Antibody Fv variants against a Psychromonas UPF0033 domain-containing protein

An arginine on a strand near the C-terminus marks the site addressed here on the target, a UPF0033 domain-containing protein from Psychromonas. Nothing has been measured: all structures and binding effects are computed predictions.

Target sequence: MEVLDLQKIRCPMSLVKLKRYLLFYDASSNKQQDSQLCLLFSNQQAMQDIILYLDKKRYDYSSIITDKQVAIVMRISANN

Starting Fv: VH: EVQLVQSGAEVKKPGESLKISCKGSGRGFNYLTVGWVRQMPGKGLEWMGDIKPVASKTTYSEKFKVQVTISADKSISTAYLQWSSLKASDTAMYYCARGHGYRGRGGGSDFEYWGQGTLVTVSS VL: DIVMTQTPLSLSVTPGQPASISCRSSQSLLNDYGDTLLHWYLQKPGQSPQLLIYKASNRYSGVPDRFSGSGSGTDFTLKISRVEAEDVGVYYCSQSLQSPITFGQGTKVEIK

Predicted complex (target, then binder):
């Protein structure tokens, strides 16, 4: 599973980086083999704008929130 | 590309201990739910439990809760299934599988990728 | 626990003919976000299981379009429009709505 590190990036650049990754994935000939992506954040507030986007686009995801980790694991397949 | 590589087949006697492994690739592994699935000879699939390594959170099926221990070593991207005392009825194929966790109650997952399986044979 | 019941438990199919497998859950598999958490797997002879269909009707990447899933609530169907030799194996439905994750008994598909 690929990891996209957004810990040092604020919105809107965190969303731009995610959108660029998704465009690259859609253009890749290997997109059928790796359909999951992990997103890392420094805190829950940094994650919130990304959640709004994922909900709007109806991506499958779950969040991991612990004392040490703020992350999202999402499926990046375009077929809903 | 994602691969789950399980430890090799085991032949054991009743009462012996055993720890089998499931090694993933890359740092992304620790953020996944890693499940263990048993398949007894000629039988269907049974979920035993899972672990989220980064959260150090395990969930067990009530059937297996006292029979096995599920653990992980994040430094080597490896999940484990362990018995303290094997029984002949533990003879089965054991799969690890990684999946996507869904929002909502229970937090169960589908199993997108599967290991090759570890055959455990327990006989006297 | 959510009980998953598959019918039939065995199918013998002539190549090129359709096949249909039913899965019933003991309770609705719809979550609070509008997703139906029912999945289909194929275990080919001597192989690990593989994901075919997720969330009732979504074909997993690389799965041929002759496979389709349908259903909602508690009643689900997997269809194979034209069975091929490589489709032989045991098909399982599974729910991920709640722990414990549960599977159907499996449906063995054979070629005549």
């Amino acid at each position: 599973m690929e990891v996209l590190d957004l810990q040092k990036i604020r919105c809107p650049m965190s969303l731009v980086k995610l959108k660029r990754y998704l465009l690259f994935y859609d253009a890749s000939s290997n997109k059928q083999q790796d359909s999951q992506l992990c997103l890392l954040f420094s805190n829950q507030q940094a994650m919130q704008d990304i959640i709004l986007y994922l909900d709007k686009k109806r991506y499958d995801y779950s969040s991991i929130i612990t004392d040490k980790q703020v992350a999202i694991v999402m499926r990046i397949s375009a077929n809903n | 590309e994602v691969q789950l590589v399980q430890s090799g087949a085991e032949v054991k006697k009743p009462g012996e201990s055993l720890k089998i492994s499931c090694k993933g690739s890359g740092r992304g592994f620790n953020y996944l739910t890693v499940g263990w699935v048993r398949q007894m000879p000629g039988k269907g699939l049974e979920w035993m439990g899972d672990i989220k390594p980064v959260a150090s959170k395990t969930t067990y099926s009530e059937k297996f809760k006292v029979q096995v221990t599920i653990s992980a070593d994040k430094s080597i991207s490896t999940a484990y299934l362990q018995w303290s005392s094997l029984k002949a009825s533990d003879t089965a194929m054991y799969y690890c599988a990684r999946g996507h966790g869904y929002r909502g109650r229970g937090g169960g997952s589908d199993f997108e990728y599967w290991g090759q399986g570890t055959l455990v044979t327990v006989s006297s | 626990d959510i009980v998953m019941t598959q019918t039939p438990l065995s199918l013998s199919v002539t190549p090129g003919q359709p096949a249909s497998i039913s899965c019933r859950s003991s309770q609705s598999l719809l979550n609070d976000y509008g997703d139906t958490l029912l999945h289909w797997y194929l275990q080919k002879p001597g192989q690990s299981p593989q994901l075919l269909i997720y969330k009732a009707s979504n074909r997993y990447s690389g799965v041929p379009d002759r496979f389709s899933g349908s259903g909602s609530g508690t009643d689900f169907t997997l269809k194979i429009s034209r069975v091929e030799a490589e489709d032989v194996g045991v098909y399982y439905c599974s729910q991920s709505l709640q722990s414990p994750i549960t599977f159907g008994q499996g449906t063995k598909v054979e070629i005549k």

Numbering runs sequentially along each chain. The arginine is target Arg75, and at the start it meets heavy-chain His100, Tyr102, Asp110 and Glu112, along with light-chain Tyr54. Elsewhere, heavy-chain Tyr31 and Val54 lie against the target's strands. Each round edits the working design, the best variant so far.

In round 1, light-chain p.Tyr54Ile is expected to leave binding about as it is. This framework position rests against target Arg75 with either side chain, which suggests that the contact does not need an aromatic ring. The working design keeps tyrosine.

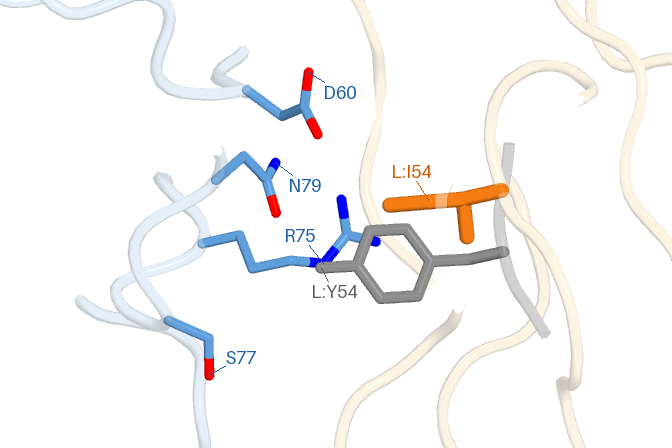
Light-chain p.Tyr54Ile, with the old side chain in gray, the new one in orange, and target Asp60, Arg75, Ser77 and Asn79 in blue. In every panel, a dashed line is a polar contact in that particular model; only those that persist from model to model count as bonds in the text.

Round 2 tests heavy-chain p.Tyr102Arg, and predicted affinity is down. The CDR-H3 tyrosine hydrogen-bonds to target Arg75, whereas the variant cannot be placed reliably. Repulsion between the two arginines is a plausible cause, and the edit is dropped.

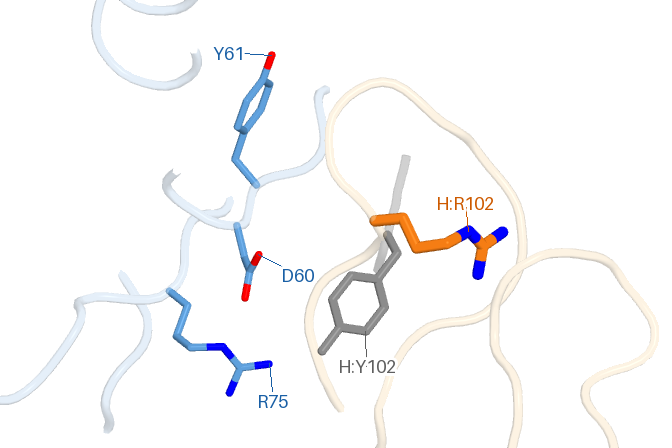
Heavy-chain p.Tyr102Arg, with target Asp60, Tyr61 and Arg75.

What is modeled in round 3 is heavy-chain p.Arg103Tyr, and it appears to impair binding severely. The CDR-H3 arginine forms a salt bridge with target Asp55, and both hydrogen-bonds to and lies against target Tyr61. No dependable complex emerges with tyrosine, perhaps because a rigid, bulky ring fits poorly here. Arginine stays.

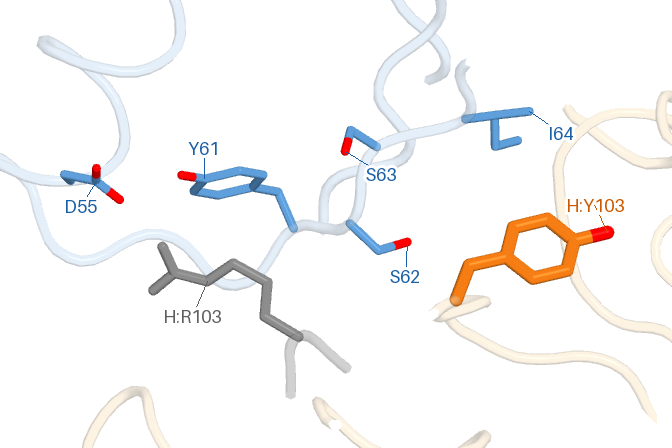
Heavy-chain p.Arg103Tyr laid onto the earlier design's pose, with target Asp55, Tyr61, Ser62, Ser63 and Ile64.

For round 4, our model estimates that heavy-chain p.Asn30Lys boosts binding. Neither residue at this CDR-H1 position keeps in touch with the target. Elsewhere, heavy-chain His100 gains hydrogen bonds to target Gln36 and the Asp60 backbone, while other CDR-H3 contacts lapse, so the contacts offer no clear explanation. Lysine enters the working design.

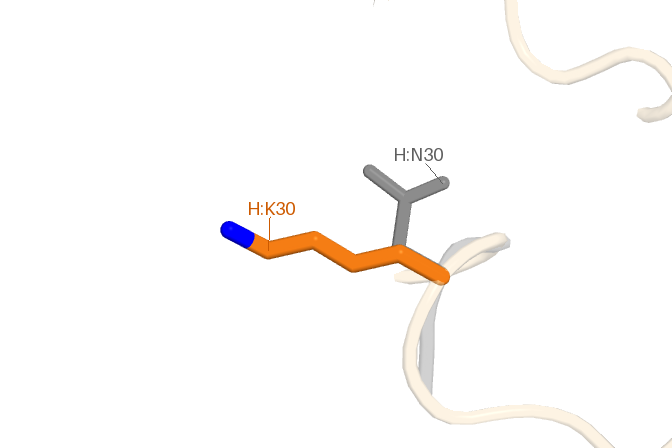
Heavy-chain p.Asn30Lys, with no target residue near enough to draw.

Following heavy-chain p.Arg27Tyr in round 5, the target is predicted to be bound about as well as by the working design. This CDR-H1 position exchanges a salt bridge with target Glu2 for packing against target Val3. The ionic and nonpolar contacts may be of similar worth, and the edit is not kept.

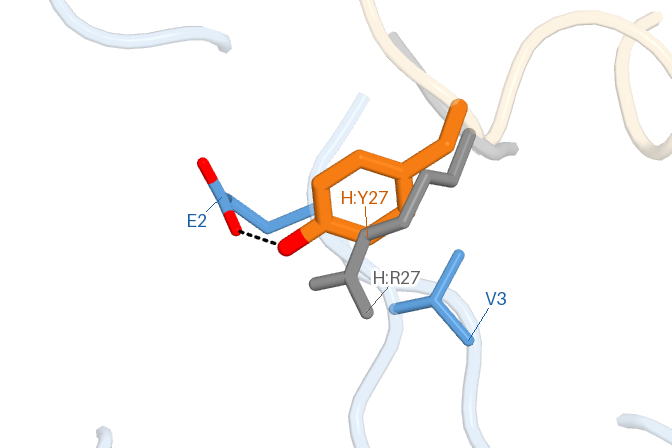
Heavy-chain p.Arg27Tyr, with target Glu2 and Val3.

In round 6, heavy-chain p.Arg103Asn is expected to leave binding roughly unchanged. The salt bridge to target Asp55 goes, and the asparagine pairs backbone to backbone with target Tyr61. The positive charge thus seems dispensable, and the loss in round 3 more likely reflects the shape of tyrosine. The working design retains arginine.

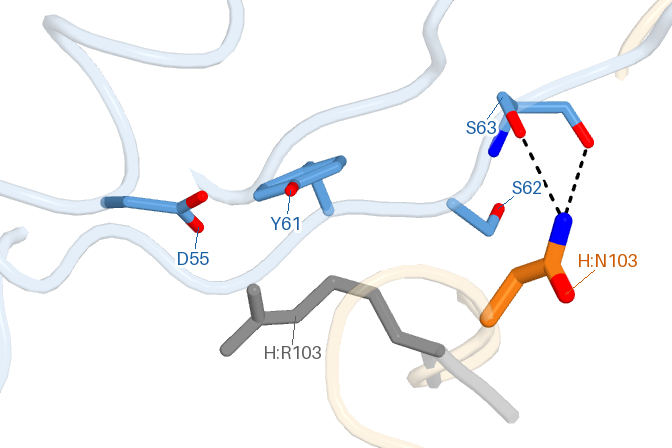
Heavy-chain p.Arg103Asn, with target Asp55, Tyr61, Ser62 and Ser63.

Round 7 tests heavy-chain p.Tyr31Thr, and predicted affinity falls. The CDR-H1 tyrosine covers target Cys38, Leu40, Ile64, Gln69 and Ala71, and hydrogen-bonds to Gln69. Threonine makes no lasting contact, and the Fv sits differently. It is probably too short to cover this largely nonpolar patch, and is set aside.

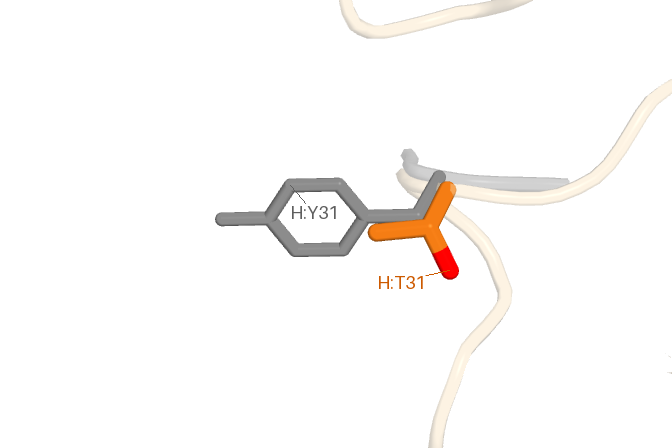
Heavy-chain p.Tyr31Thr, with the old binder laid onto the new pose and no target residue near enough to draw.

Round 8 models heavy-chain p.His100Glu, which appears to impair binding greatly. The CDR-H3 histidine hydrogen-bonds to target Gln36 and the Asp60 backbone while nestling against Asp60, Met74 and Arg75. With glutamate, the placement of the Fv is uncertain. Losing the ring and bringing a negative charge near target Asp60 may both contribute. Histidine stays.

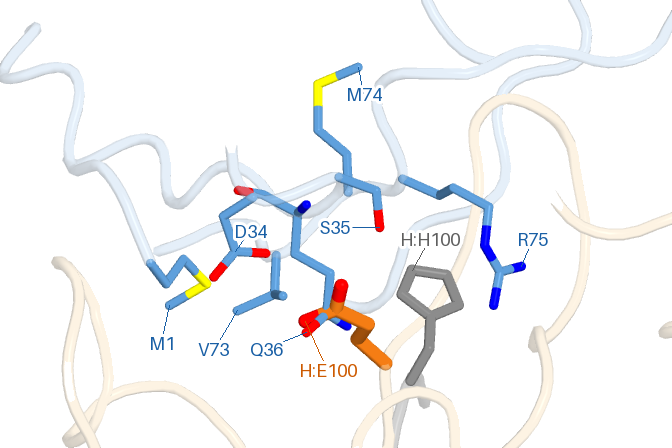
Heavy-chain p.His100Glu laid onto the earlier design's pose, with target residues including Gln36, Val73, Met74 and Arg75.

In round 9, our model estimates that heavy-chain p.Asp110Glu diminishes binding. The CDR-H3 aspartate forms a salt bridge with target Arg75, which glutamate only grazes. Since the charge is unchanged, the extra methylene presumably puts the carboxylate out of position. Contacts gained by nearby residues do not appear to compensate, and the edit is dropped.

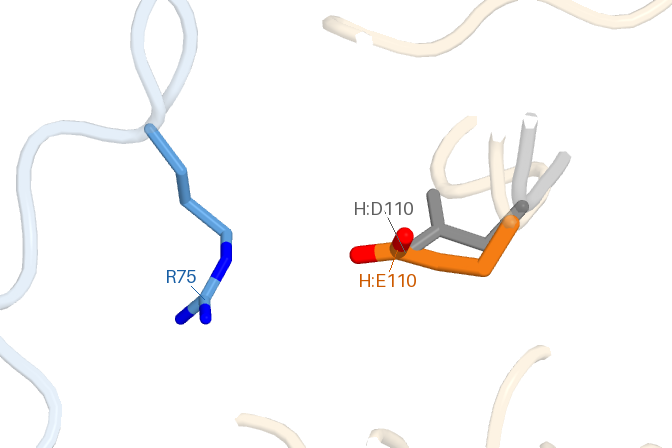
Heavy-chain p.Asp110Glu, with target Arg75.

After heavy-chain p.Asp110Ile in round 10, the target is predicted to be bound far more weakly than by the working design. Isoleucine cannot form the salt bridge to target Arg75, and the variant has no trustworthy docking arrangement. Together with round 9, this suggests that both charge and reach matter. Aspartate remains.

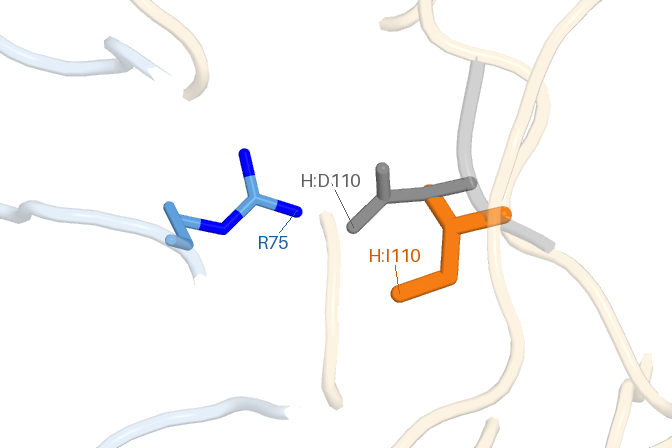
Heavy-chain p.Asp110Ile, with target Arg75.

In round 11, heavy-chain p.Gly101Leu is expected to improve binding. The CDR-H3 glycine only brushes target Tyr61 and Ser62, whereas leucine makes a backbone hydrogen bond to Ser62. Heavy-chain His100 and Arg103 also gain hydrogen bonds to the target Tyr61 backbone, though some contacts with Asp60 and Gln36 fade. Replacing flexible glycine may steady the loop along this strand. The edit is carried forward.

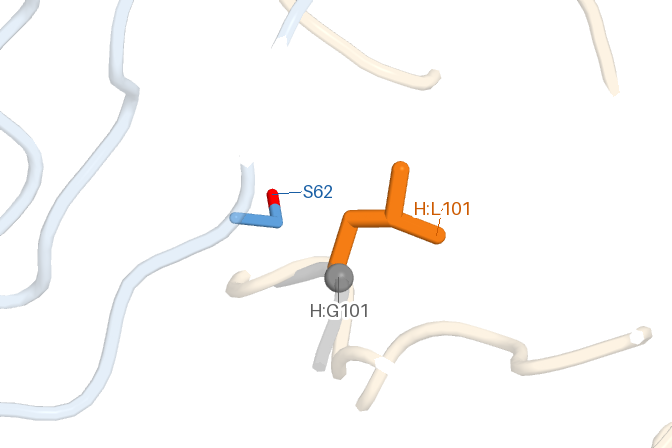
Heavy-chain p.Gly101Leu, with target Ser62.

Round 12 tests heavy-chain p.Gly28Asp, and predicted affinity is sharply down. The CDR-H1 glycine shares a backbone hydrogen bond with target Met1. Aspartate instead lies against nonpolar target Val3, a poor partner for a charge, and heavy-chain Ser25 also loses its backbone bond to Met1. Glycine probably lets the two backbones approach closely, and it is retained.

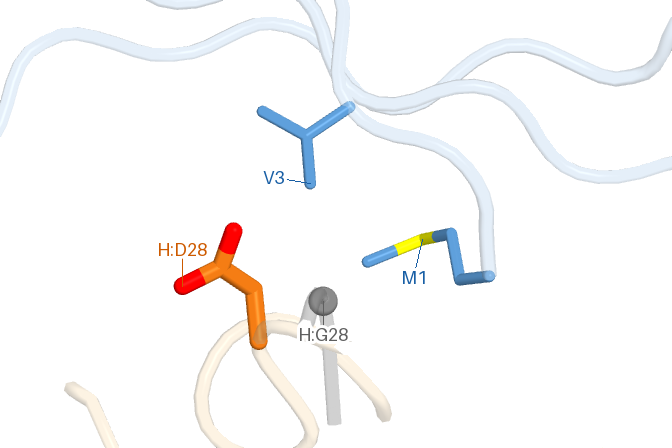
Heavy-chain p.Gly28Asp, with target Met1 and Val3.

What is modeled in round 13 is light-chain p.Tyr60Phe, and it appears to enhance binding. The CDR-L2 tyrosine has no persistent target contact, but phenylalanine settles against target Ser35. Heavy-chain Tyr113 and Glu112 gain packing with target Ser35 and Gln36, respectively. Removing the hydroxyl may let this target loop come closer. Phenylalanine joins the working design.

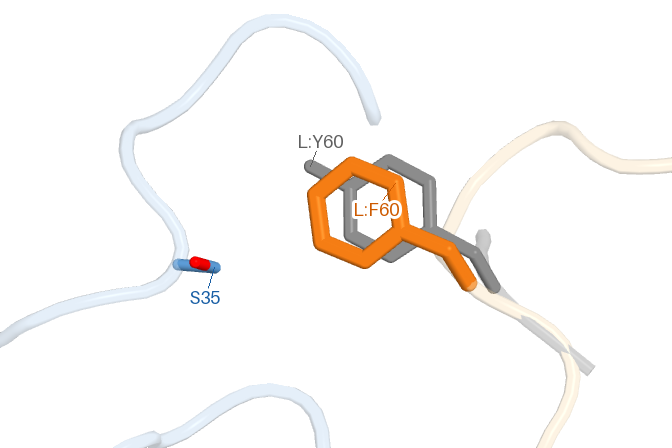
Light-chain p.Tyr60Phe, with target Ser35.

For round 14, our model estimates that heavy-chain p.Leu32Tyr reduces binding. Both side chains at this CDR-H1 position touch target Met1. With tyrosine, however, heavy-chain Ser25 and Gly28 lose their backbone bonds to Met1, and heavy-chain Arg27 gains one. The larger ring may shift the target's N-terminus into a less favorable pairing. Leucine stays.

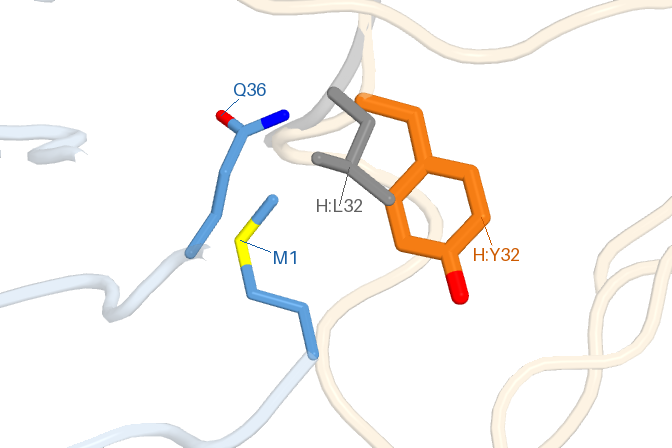
Heavy-chain p.Leu32Tyr, with target Met1 and Gln36.

Following heavy-chain p.Tyr113Val in round 15, the target is predicted to be bound less well than by the working design. The CDR-H3 tyrosine lies against target Asp34 and Ser35 and hydrogen-bonds to the Ser35 backbone. Valine holds no stable contact, and light-chain Phe60 also parts from Ser35, suggesting that the two rings hold this loop together. The edit is not kept.

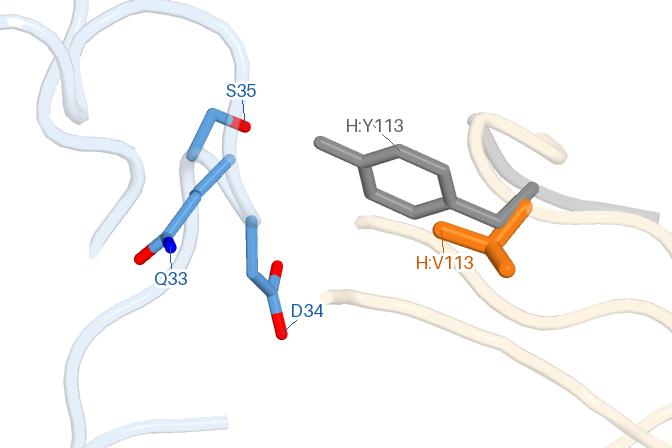
Heavy-chain p.Tyr113Val, with target Gln33, Asp34 and Ser35.

In round 16, heavy-chain p.Tyr31Asp is expected to weaken binding greatly. As with threonine, contact with the patch around target Leu40 and Ile64 disappears and the Fv adopts another pose. Aspartate is charged as well as short, which may explain the larger penalty at a nonpolar surface. Tyrosine remains.

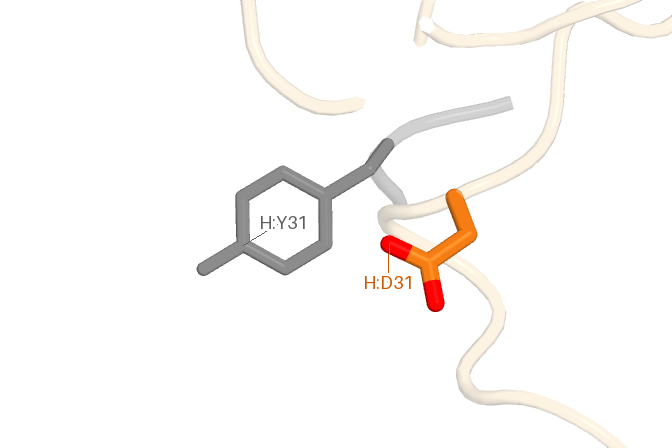
Heavy-chain p.Tyr31Asp, with the old binder laid onto the new pose and no target residue near enough to draw.

Round 17 tests heavy-chain p.His100Leu, and predicted affinity drops steeply. Leucine still touches target Asp60, Tyr61 and Arg75 and adds Val73, but lacks histidine's hydrogen bond to Gln36 and its contact with Met74. Heavy-chain Arg103 also loses its bond to the target Tyr61 backbone. Taken with round 8, this suggests a need for histidine's combination of a flat ring and polar atoms. The edit is dropped.

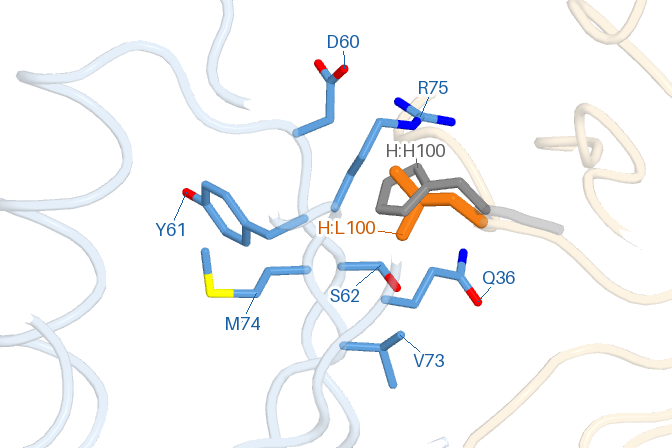
Heavy-chain p.His100Leu, with target residues including Gln36, Asp60, Tyr61, Val73 and Arg75.

The best design overall carries heavy-chain p.Asn30Lys + p.Gly101Leu and light-chain p.Tyr60Phe. It is predicted to bind far better than the start, and its interface is modeled with confidence.

Final Fv: VH: EVQLVQSGAEVKKPGESLKISCKGSGRGFKYLTVGWVRQMPGKGLEWMGDIKPVASKTTYSEKFKVQVTISADKSISTAYLQWSSLKASDTAMYYCARGHLYRGRGGGSDFEYWGQGTLVTVSS VL: DIVMTQTPLSLSVTPGQPASISCRSSQSLLNDYGDTLLHWYLQKPGQSPQLLIYKASNRFSGVPDRFSGSGSGTDFTLKISRVEAEDVGVYYCSQSLQSPITFGQGTKVEIK

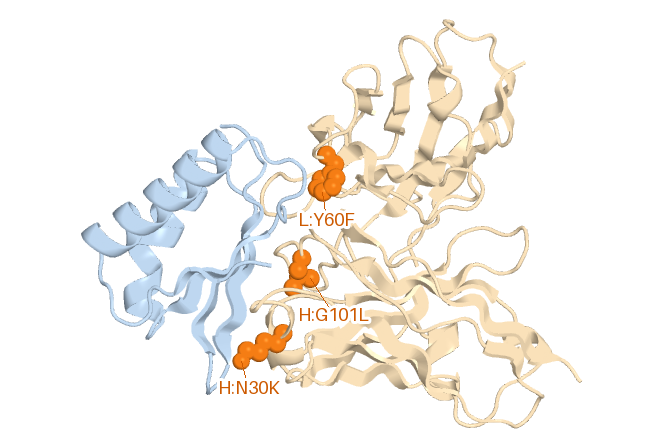
The whole final complex, with the target in pale blue, the binder in pale orange and the side chains that differ from the start as orange spheres.

Against this target, the predictions favor a binder that surrounds Arg75 with acidic and hydrogen-bonding groups: a short acid at heavy-chain Asp110, a tyrosine at heavy-chain Tyr102, and a polar ring at heavy-chain His100 that also reaches target Gln36. The nonpolar patch around target Leu40 and Ile64 is best served by the large ring of heavy-chain Tyr31. Target Met1 favors heavy-chain Gly28 and Leu32, while the loop at target Ser35 favors heavy-chain Tyr113 with light-chain Phe60. Leucine is preferred to glycine at heavy-chain position 101, beside target Ser62, and lysine to asparagine at heavy-chain position 30, for reasons that remain unclear.

The predictions tolerate isoleucine at light-chain position 54, tyrosine at heavy-chain 27 and asparagine at heavy-chain 103. In the heavy chain, they argue against short polar residues at 31, aspartate at 28, tyrosine at 32 or 103, glutamate or leucine at 100, arginine at 102, valine at 113, and a longer acid or a nonpolar side chain at 110.